Designing a minibinder for a UspA domain protein

The target is a UspA domain protein from Methanosarcinaceae.

Target sequence: MAEIACSDIYKKILIATDGSENSKKAVQSGIELASCTGADVYAVYVVSTRSRFGGIPQRGGDWIQTIKSDLEEEGKKALDDAKKDAEEKGVNIETAIIEGHPANEIIDYADKNGADLIVIGTLGKTGVNKFLLGSVAQNVVAHANSKVLVVRD

Starting binder sequence: SLPPDTYFNPKSKTKSFLRNGILVLIDEQGNVLAEFDSEDVRIGFENFMAAKKAGAPEEVVLKHASALLRAILEFLNEEEEKQEEQQEQQQHQ

Predicted starting complex, target first:
Amino acid sequence: MAEIACSDIYKKILIATDGSENSKKAVQSGIELASCTGADVYAVYVVSTRSRFGGIPQRGGDWIQTIKSDLEEEGKKALDDAKKDAEEKGVNIETAIIEGHPANEIIDYADKNGADLIVIGTLGKTGVNKFLLGSVAQNVVAHANSKVLVVRD
Amino acid sequence: SLPPDTYFNPKSKTKSFLRNGILVLIDEQGNVLAEFDSEDVRIGFENFMAAKKAGAPEEVVLKHASALLRAILEFLNEEEEKQEEQQEQQQHQ
């Protein structure tokens, strides 16, 4: 009965994740909302392609690429977990790993696919897991062309 | 010369340690590659090293390592954003 009342509010939901525990809660909430409304889901993990960090020489970039590779593998696992959750709930889902400026890429991906809602997490009080959700979440909220749902702990 | 809580990363062949609350990354020759003046990075490194010293299960150690790596990338992203904002303000003044 509640599903009938919600059926037209969202058609396409974009979920951005960085693989952290907070973003896993955002993924869960976004998939549950999609199940309730009948929306399709696009889940993305953005790998930053910024090659210069605060003036650090690119020659030493092997250690940065090691960090990016390790986090990309974790992002792939988070997206695979999202696929399983969506399939269990009968939600159509597409996943992508995209490269670029994180907030811009999230917004552009949402626009390209016609998403009417972006679901993202936020940083916890500990601060350690704020990479995707700190400045990126703030910029998505400020600049997105769609509605944004921020999922907190 | 290096603190006892120095971590050697065999993939990148770098060493890292805390100096006055700042995480310092050096190459094999001792050249400083980066300094991360961030409380989140410090806490992430301390948690990672504590888990290793306690002999925690591998998945717990890896979780702390991932949290540390995310804190490092967030610091770097924030520093680059500050430089881009300063350059844009100088160009449009």

Every structure and outcome here comes from computation, so the rankings reflect predicted interfaces and not measured affinities.

1. What does Leu25Gln do to the starting design, our first incumbent? Leu25, on the binder's third strand, rests against the target's Trp63. The variant scores far below the incumbent and is dropped. It has no reliably predicted binding position, probably because a polar amide is a poor substitute for leucine beside a large aromatic ring.

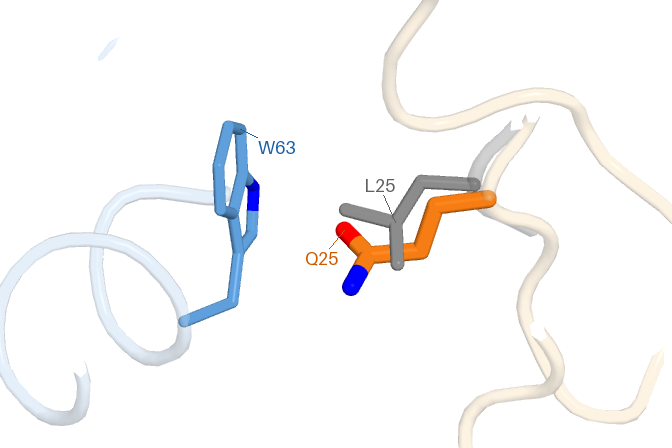
Leu25Gln laid onto the earlier pose near target Trp63, with the old side chain in gray, the new one in orange and target residues in blue. Each close-up shows one of several predicted models, with close polar atoms joined by dashes; the text follows the consensus of the predictions, so the two can differ.

2. How does Ala71Ile fare? Ala71 sits on the binder's second helix and has no consistent contact with the target. The mutation is predicted to be neutral, and the incumbent stays. Isoleucine only grazes target Thr126, while the salt bridge from binder Glu80 to target Arg50 disappears. The extra bulk seems to find too little surface to bury.

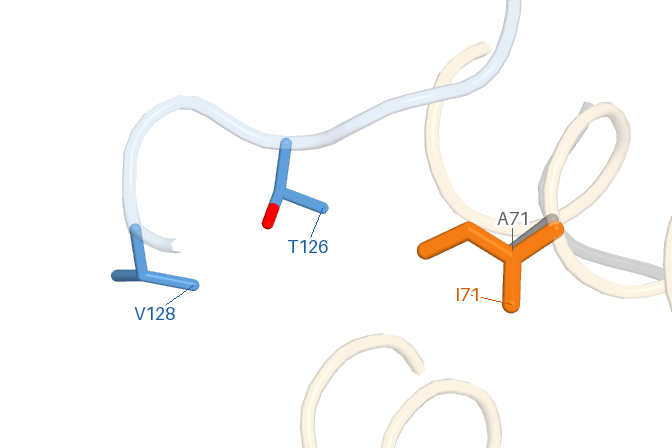
Ala71Ile with target Thr126 and Val128.

3. What happens with Leu33Thr? Leu33, on the binder's fourth strand, also lies against target Trp63. This variant scores below the incumbent and is set aside. Its placement on the target is uncertain, but a plausible explanation is that threonine, shorter and more polar than leucine, covers the tryptophan less well.

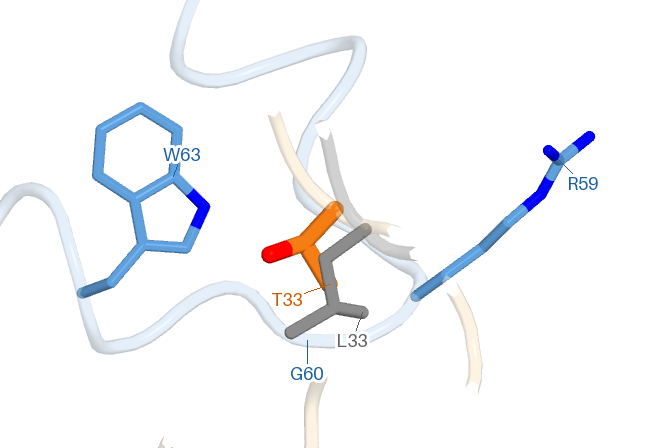
Leu33Thr with target Arg59, Gly60 and Trp63.

4. What is the effect of reversing a charge with Glu74Arg? The binder's Glu74, on the second helix, hydrogen bonds to target Ser135. The mutation is predicted to be deleterious, so glutamate remains. No dependable pose emerges. A long, positive side chain may fit poorly among these particular neighbors, though the result does not show that the hydrogen bond itself is essential.

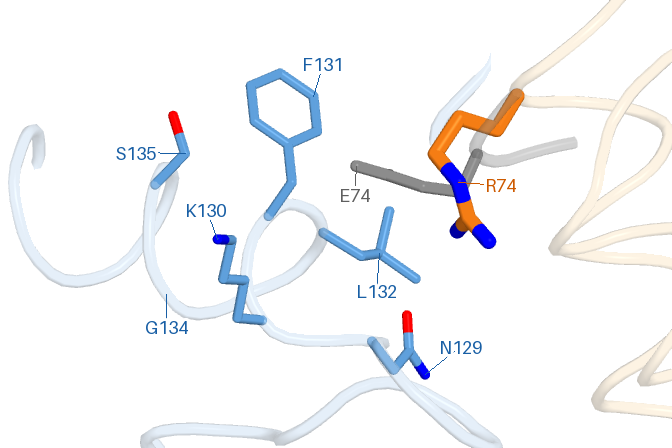
Binder Glu74Arg with target residues including Lys130, Gly134 and Ser135.

5. How does the same swap play out farther along the helix, as Glu80Arg? Binder Glu80 lies against target Arg50 and Arg52, forming a salt bridge with Arg50. The result falls far below the incumbent and is discarded. The binder can no longer be placed with confidence, and the likely cause is repulsion between the new arginine and this positively charged target loop.

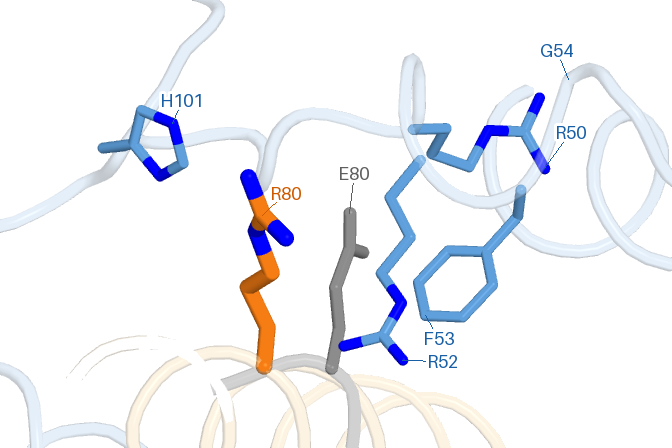
Glu80Arg with target residues including Arg50, Arg52 and Phe53.

6. What comes of Leu76Phe + Asn77Gln + Glu84Arg, all on the binder's second helix? Leu76 nestles against target Phe53 and Trp63, Asn77 brushes target Arg50 and Phe53, and Glu84 forms a salt bridge with that same arginine. The combination is predicted to be strongly deleterious and is not kept. It yields no trustworthy pose. Arg84 might repel target Arg50, or the larger side chains might crowd the interface, but this round cannot separate their effects.

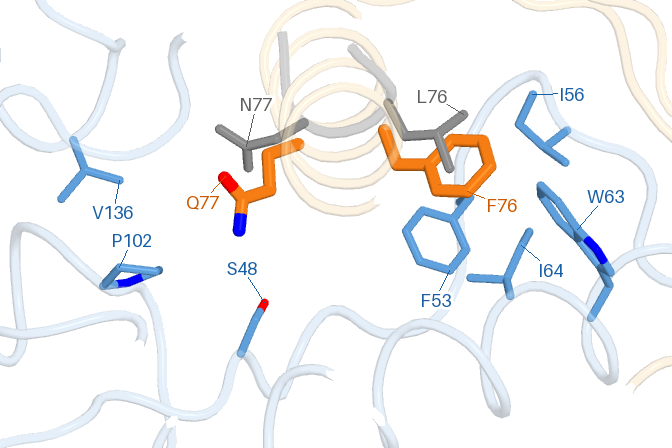
Leu76Phe and Asn77Gln with target residues including Ser48, Phe53, Trp63 and Ile64.

7. Where does Arg70Gln rank? From the second helix, binder Arg70 hydrogen bonds to the backbone of target Asp18, lies against target Asp18, Ser20 and Leu71, and forms a salt bridge with target Glu74. The variant scores far below the incumbent, and arginine stays. The prediction settles on no clear binding arrangement. Glutamine is shorter and uncharged, so it probably cannot replace arginine's combination of reach and charge pairing.

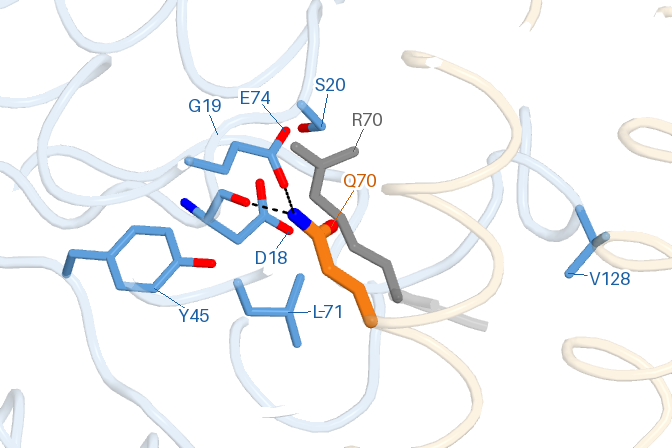
Arg70Gln with target residues including Asp18, Ser20, Leu71 and Glu74.

8. How does the design respond to Ala65Tyr? Ala65, on the binder's second helix, makes no lasting contact with the target. This variant scores far above the incumbent and takes its place. Tyr65 leans against target Asp70 and hydrogen bonds to it, while binder Asp40 gains a salt bridge with target Lys125. Tyrosine appears to span a gap that alanine cannot, offering a ring for packing and a hydroxyl suited to an acidic partner.

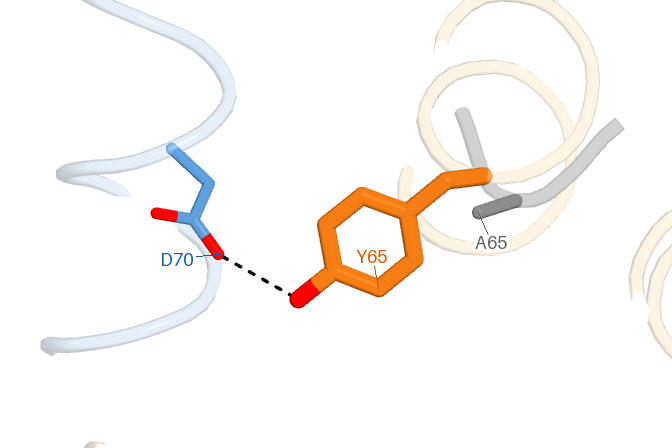
Ala65Tyr with target Asp70.

9. What if the binder's Glu80 is trimmed back, with Glu80Ala? In the new incumbent, it forms a salt bridge with target Arg50 and touches target Arg52. The two designs score about level, so the incumbent is retained. Alanine has no persistent target contact, and binder Leu76 loses touch with target Phe53. The salt bridge looks dispensable, which suggests that the penalty in round 5 comes mainly from introducing arginine.

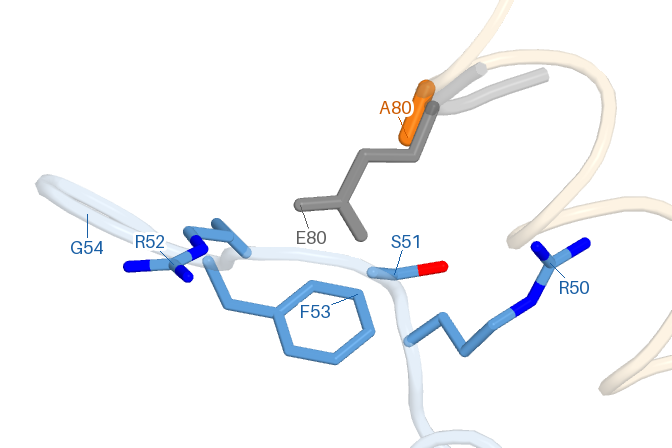
Glu80Ala with the target stretch from Arg50 to Gly54.

10. Does Ser66Tyr change the ranking? Ser66, next to Tyr65 on the binder's helix, only skims target Leu71 and Glu74. The mutation is predicted to be beneficial and joins the incumbent. The new ring lies across target Asp70, Leu71 and Glu74. Elsewhere, binder Gln83 gains a hydrogen bond to target Arg52, and binder Leu69 loses contact with target Asp70. The gain plausibly comes from covering more of the target helix than serine can.

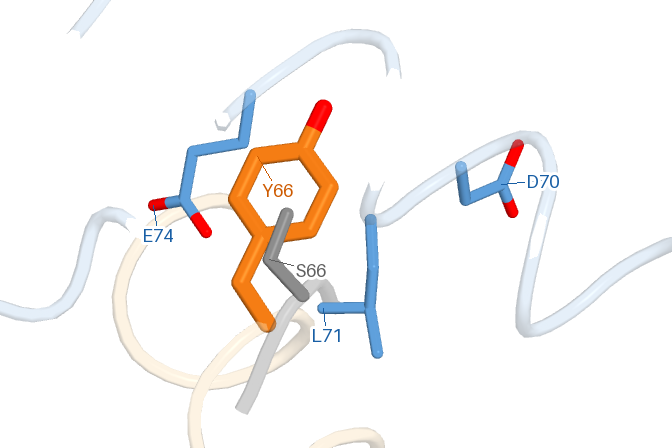
Ser66Tyr with target Asp70, Leu71 and Glu74.

11. What does Glu80Ala do with both tyrosines present? Binder Glu80 still pairs with target Arg50 and rests against target Arg52. Once again the prediction is neutral, and the mutation is not adopted. Alanine makes only glancing contact with those arginines, and the hydrogen bond from binder Gln83 to target Arg52 is lost. These polar interactions may add little because water competes for the same groups.

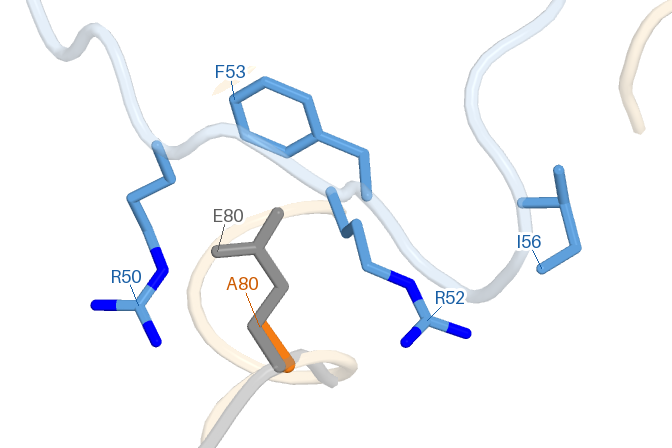
Glu80Ala with target Arg50, Arg52, Phe53 and Ile56.

12. How does Leu25Ile + Glu74Arg + Asn77Asp compare? Binder Leu25 contacts target Trp63. Binder Glu74 lies against target Gly134 and Ser135, hydrogen bonding to the serine's backbone and side chain, while binder Asn77 lightly touches target Arg50, Ser135 and Val136. The variant scores on a par with the incumbent, which stays. Ile25 keeps the tryptophan contact, Arg74 meets target Leu123, and Asp77 hydrogen bonds to target Ser48 and sits against Arg50. Binder Glu80, Glu81 and Gln83 lose polar links to target Arg50, Asn139 and Arg52, respectively. Isoleucine probably preserves the hydrophobic character that glutamine lacks. The new aspartate or the tyrosines may offset the cost of Arg74 seen in round 4, but neither idea is tested alone.

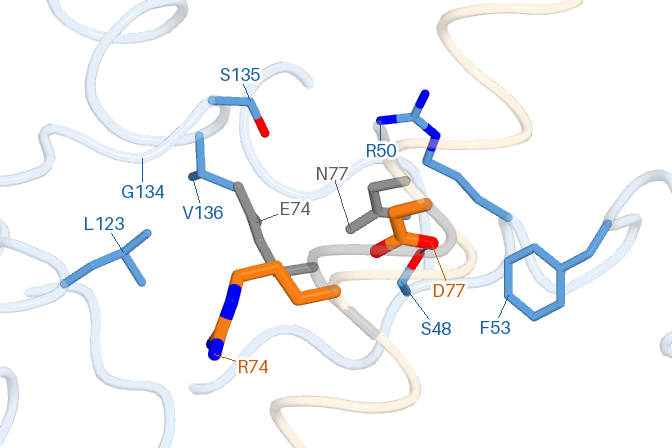
Binder Glu74Arg and Asn77Asp with target residues including Ser48, Arg50, Leu123 and Ser135.

13. What follows from Ala34Lys + Ile72Met + Glu80Ala? Ala34, on the binder's fourth strand, touches target Trp63. On its second helix, Ile72 just reaches target Ile67, and Glu80 pairs with target Arg50 and contacts Arg52. The combination scores above the incumbent, and all three mutations carry forward. In a shifted pose, Lys34 lies against Trp63, Met72 settles onto Ile67, and Ala80 grazes target Ser51 and Phe53. Binder Lys11 and Glu74 gain salt bridges to target Glu73 and Arg50, respectively, and binder Leu69 regains target Asp70. Meanwhile, binder Tyr66 leaves target Leu71, and binder Glu74 parts from target Gly134 and the Ser135 backbone. The longer, flexible side chains may improve the fit along the target helix, but no single mutation can take the credit.

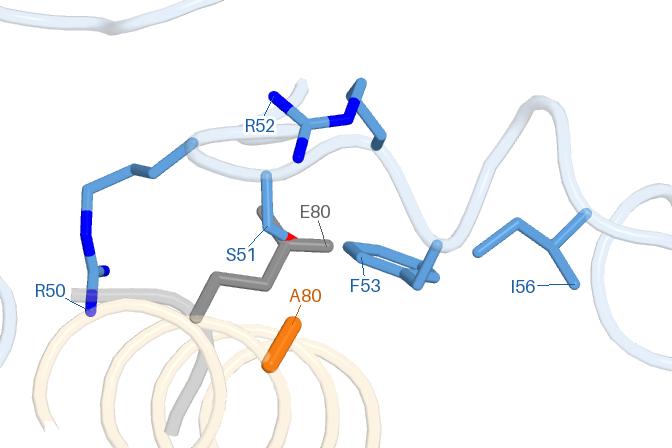
Glu80Ala with target residues including Arg50, Ser51, Arg52 and Phe53.

14. What is the result of Ile43Leu? Ile43, on the binder's first helix, rests against Val128 in a target loop. The swap is predicted to be neutral, leaving the incumbent in place. Leucine has no regular contact with the target, so the valine contact probably contributes little.

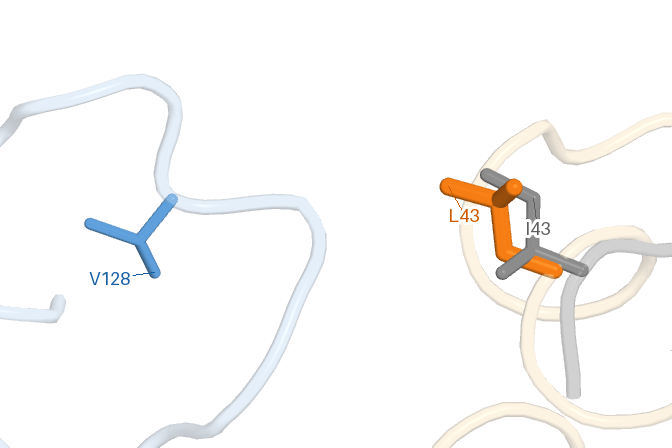
Ile43Leu with target Val128.

15. Where does Asn31His land? Asn31 lies in a binder loop, in faint contact with target Arg59. The variant scores about the same as the incumbent and is passed over. Histidine finds no stable partner on the target, as might be expected at the edge of an interface.

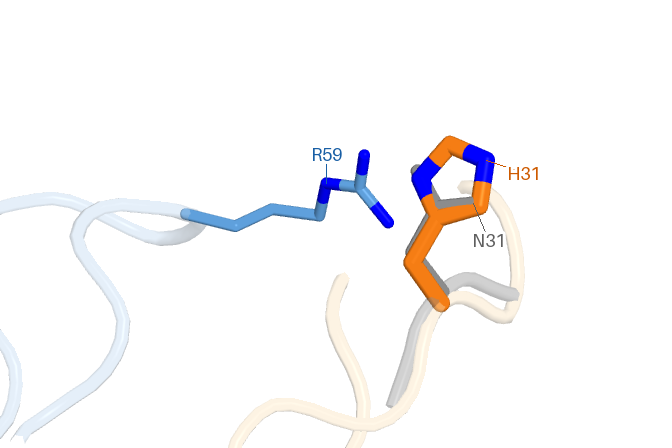
Asn31His with target Arg59.

16. How does an aromatic side chain fare in Glu74Trp? The binder's Glu74 now forms a salt bridge with target Arg50. The mutation is predicted to be neutral, and glutamate is kept. Tryptophan lies against target Gly124 and Val136, but binder Asn77 loses its hydrogen bonds to the backbone of target Ser48 and Arg50, along with its contact with target Phe53. The new packing may roughly balance these losses.

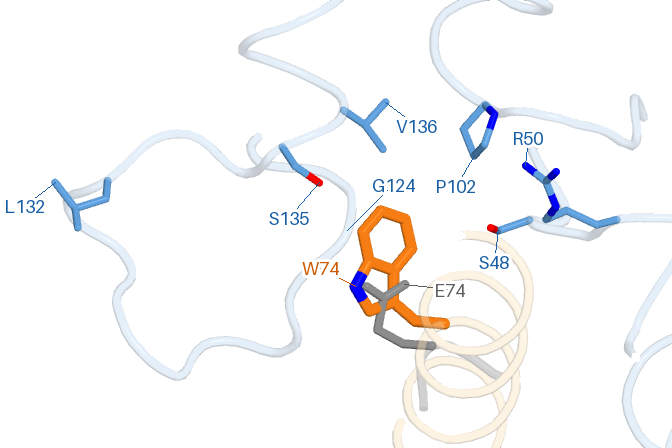
Binder Glu74Trp with target residues including Ser48, Arg50, Gly124 and Val136.

The best design overall is the incumbent from round 13. It carries Ala34Lys + Ala65Tyr + Ser66Tyr + Ile72Met + Glu80Ala, scores far above the start and has a confidently predicted interface.

Final binder sequence: SLPPDTYFNPKSKTKSFLRNGILVLIDEQGNVLKEFDSEDVRIGFENFMAAKKAGAPEEVVLKHYYALLRAMLEFLNEEAEKQEEQQEQQQHQ

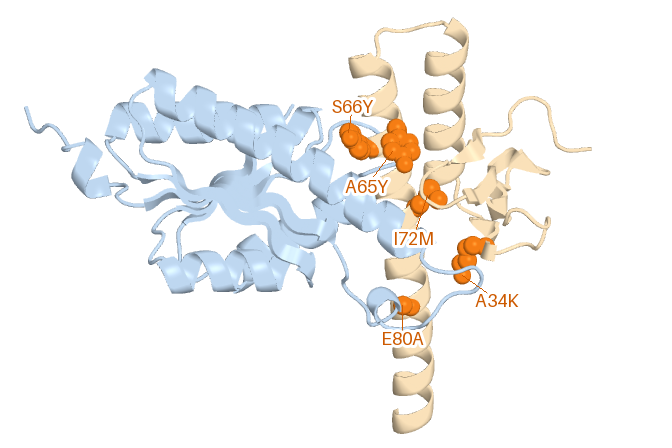
The whole final complex, with the target in pale blue, the binder in pale orange and side chains that differ from the start as orange spheres.

What does this target want from a binder? The predictions favor hydrophobic cover over its Trp63, Ile67, Leu71 and Phe53. Binder Leu25, Lys34, Phe36 and Leu76 surround the tryptophan, while Leu69, Met72 and Leu73 cover the rest of the patch. They also favor tyrosines at binder positions 65 and 66, reaching the target helix around Asp70 and Glu74. Tyr65 gives the largest predicted gain from a single mutation.

Around that patch, the predictions favor arginine at binder position 70, linking the target's Asp18 backbone to its Glu74. In the best design, the target loop around Ser48 and Arg50 meets polar and acidic partners in binder Glu74, Asn77 and Glu81. Binder position 80 accepts glutamate or alanine, positions 31 and 43 tolerate the swaps tried, and position 74 appears to depend on its surroundings. The changes to avoid, by these predictions, are polar replacements for binder Leu25 or Leu33, glutamine in place of Arg70, and arginine at position 80, facing the target's own Arg50 and Arg52.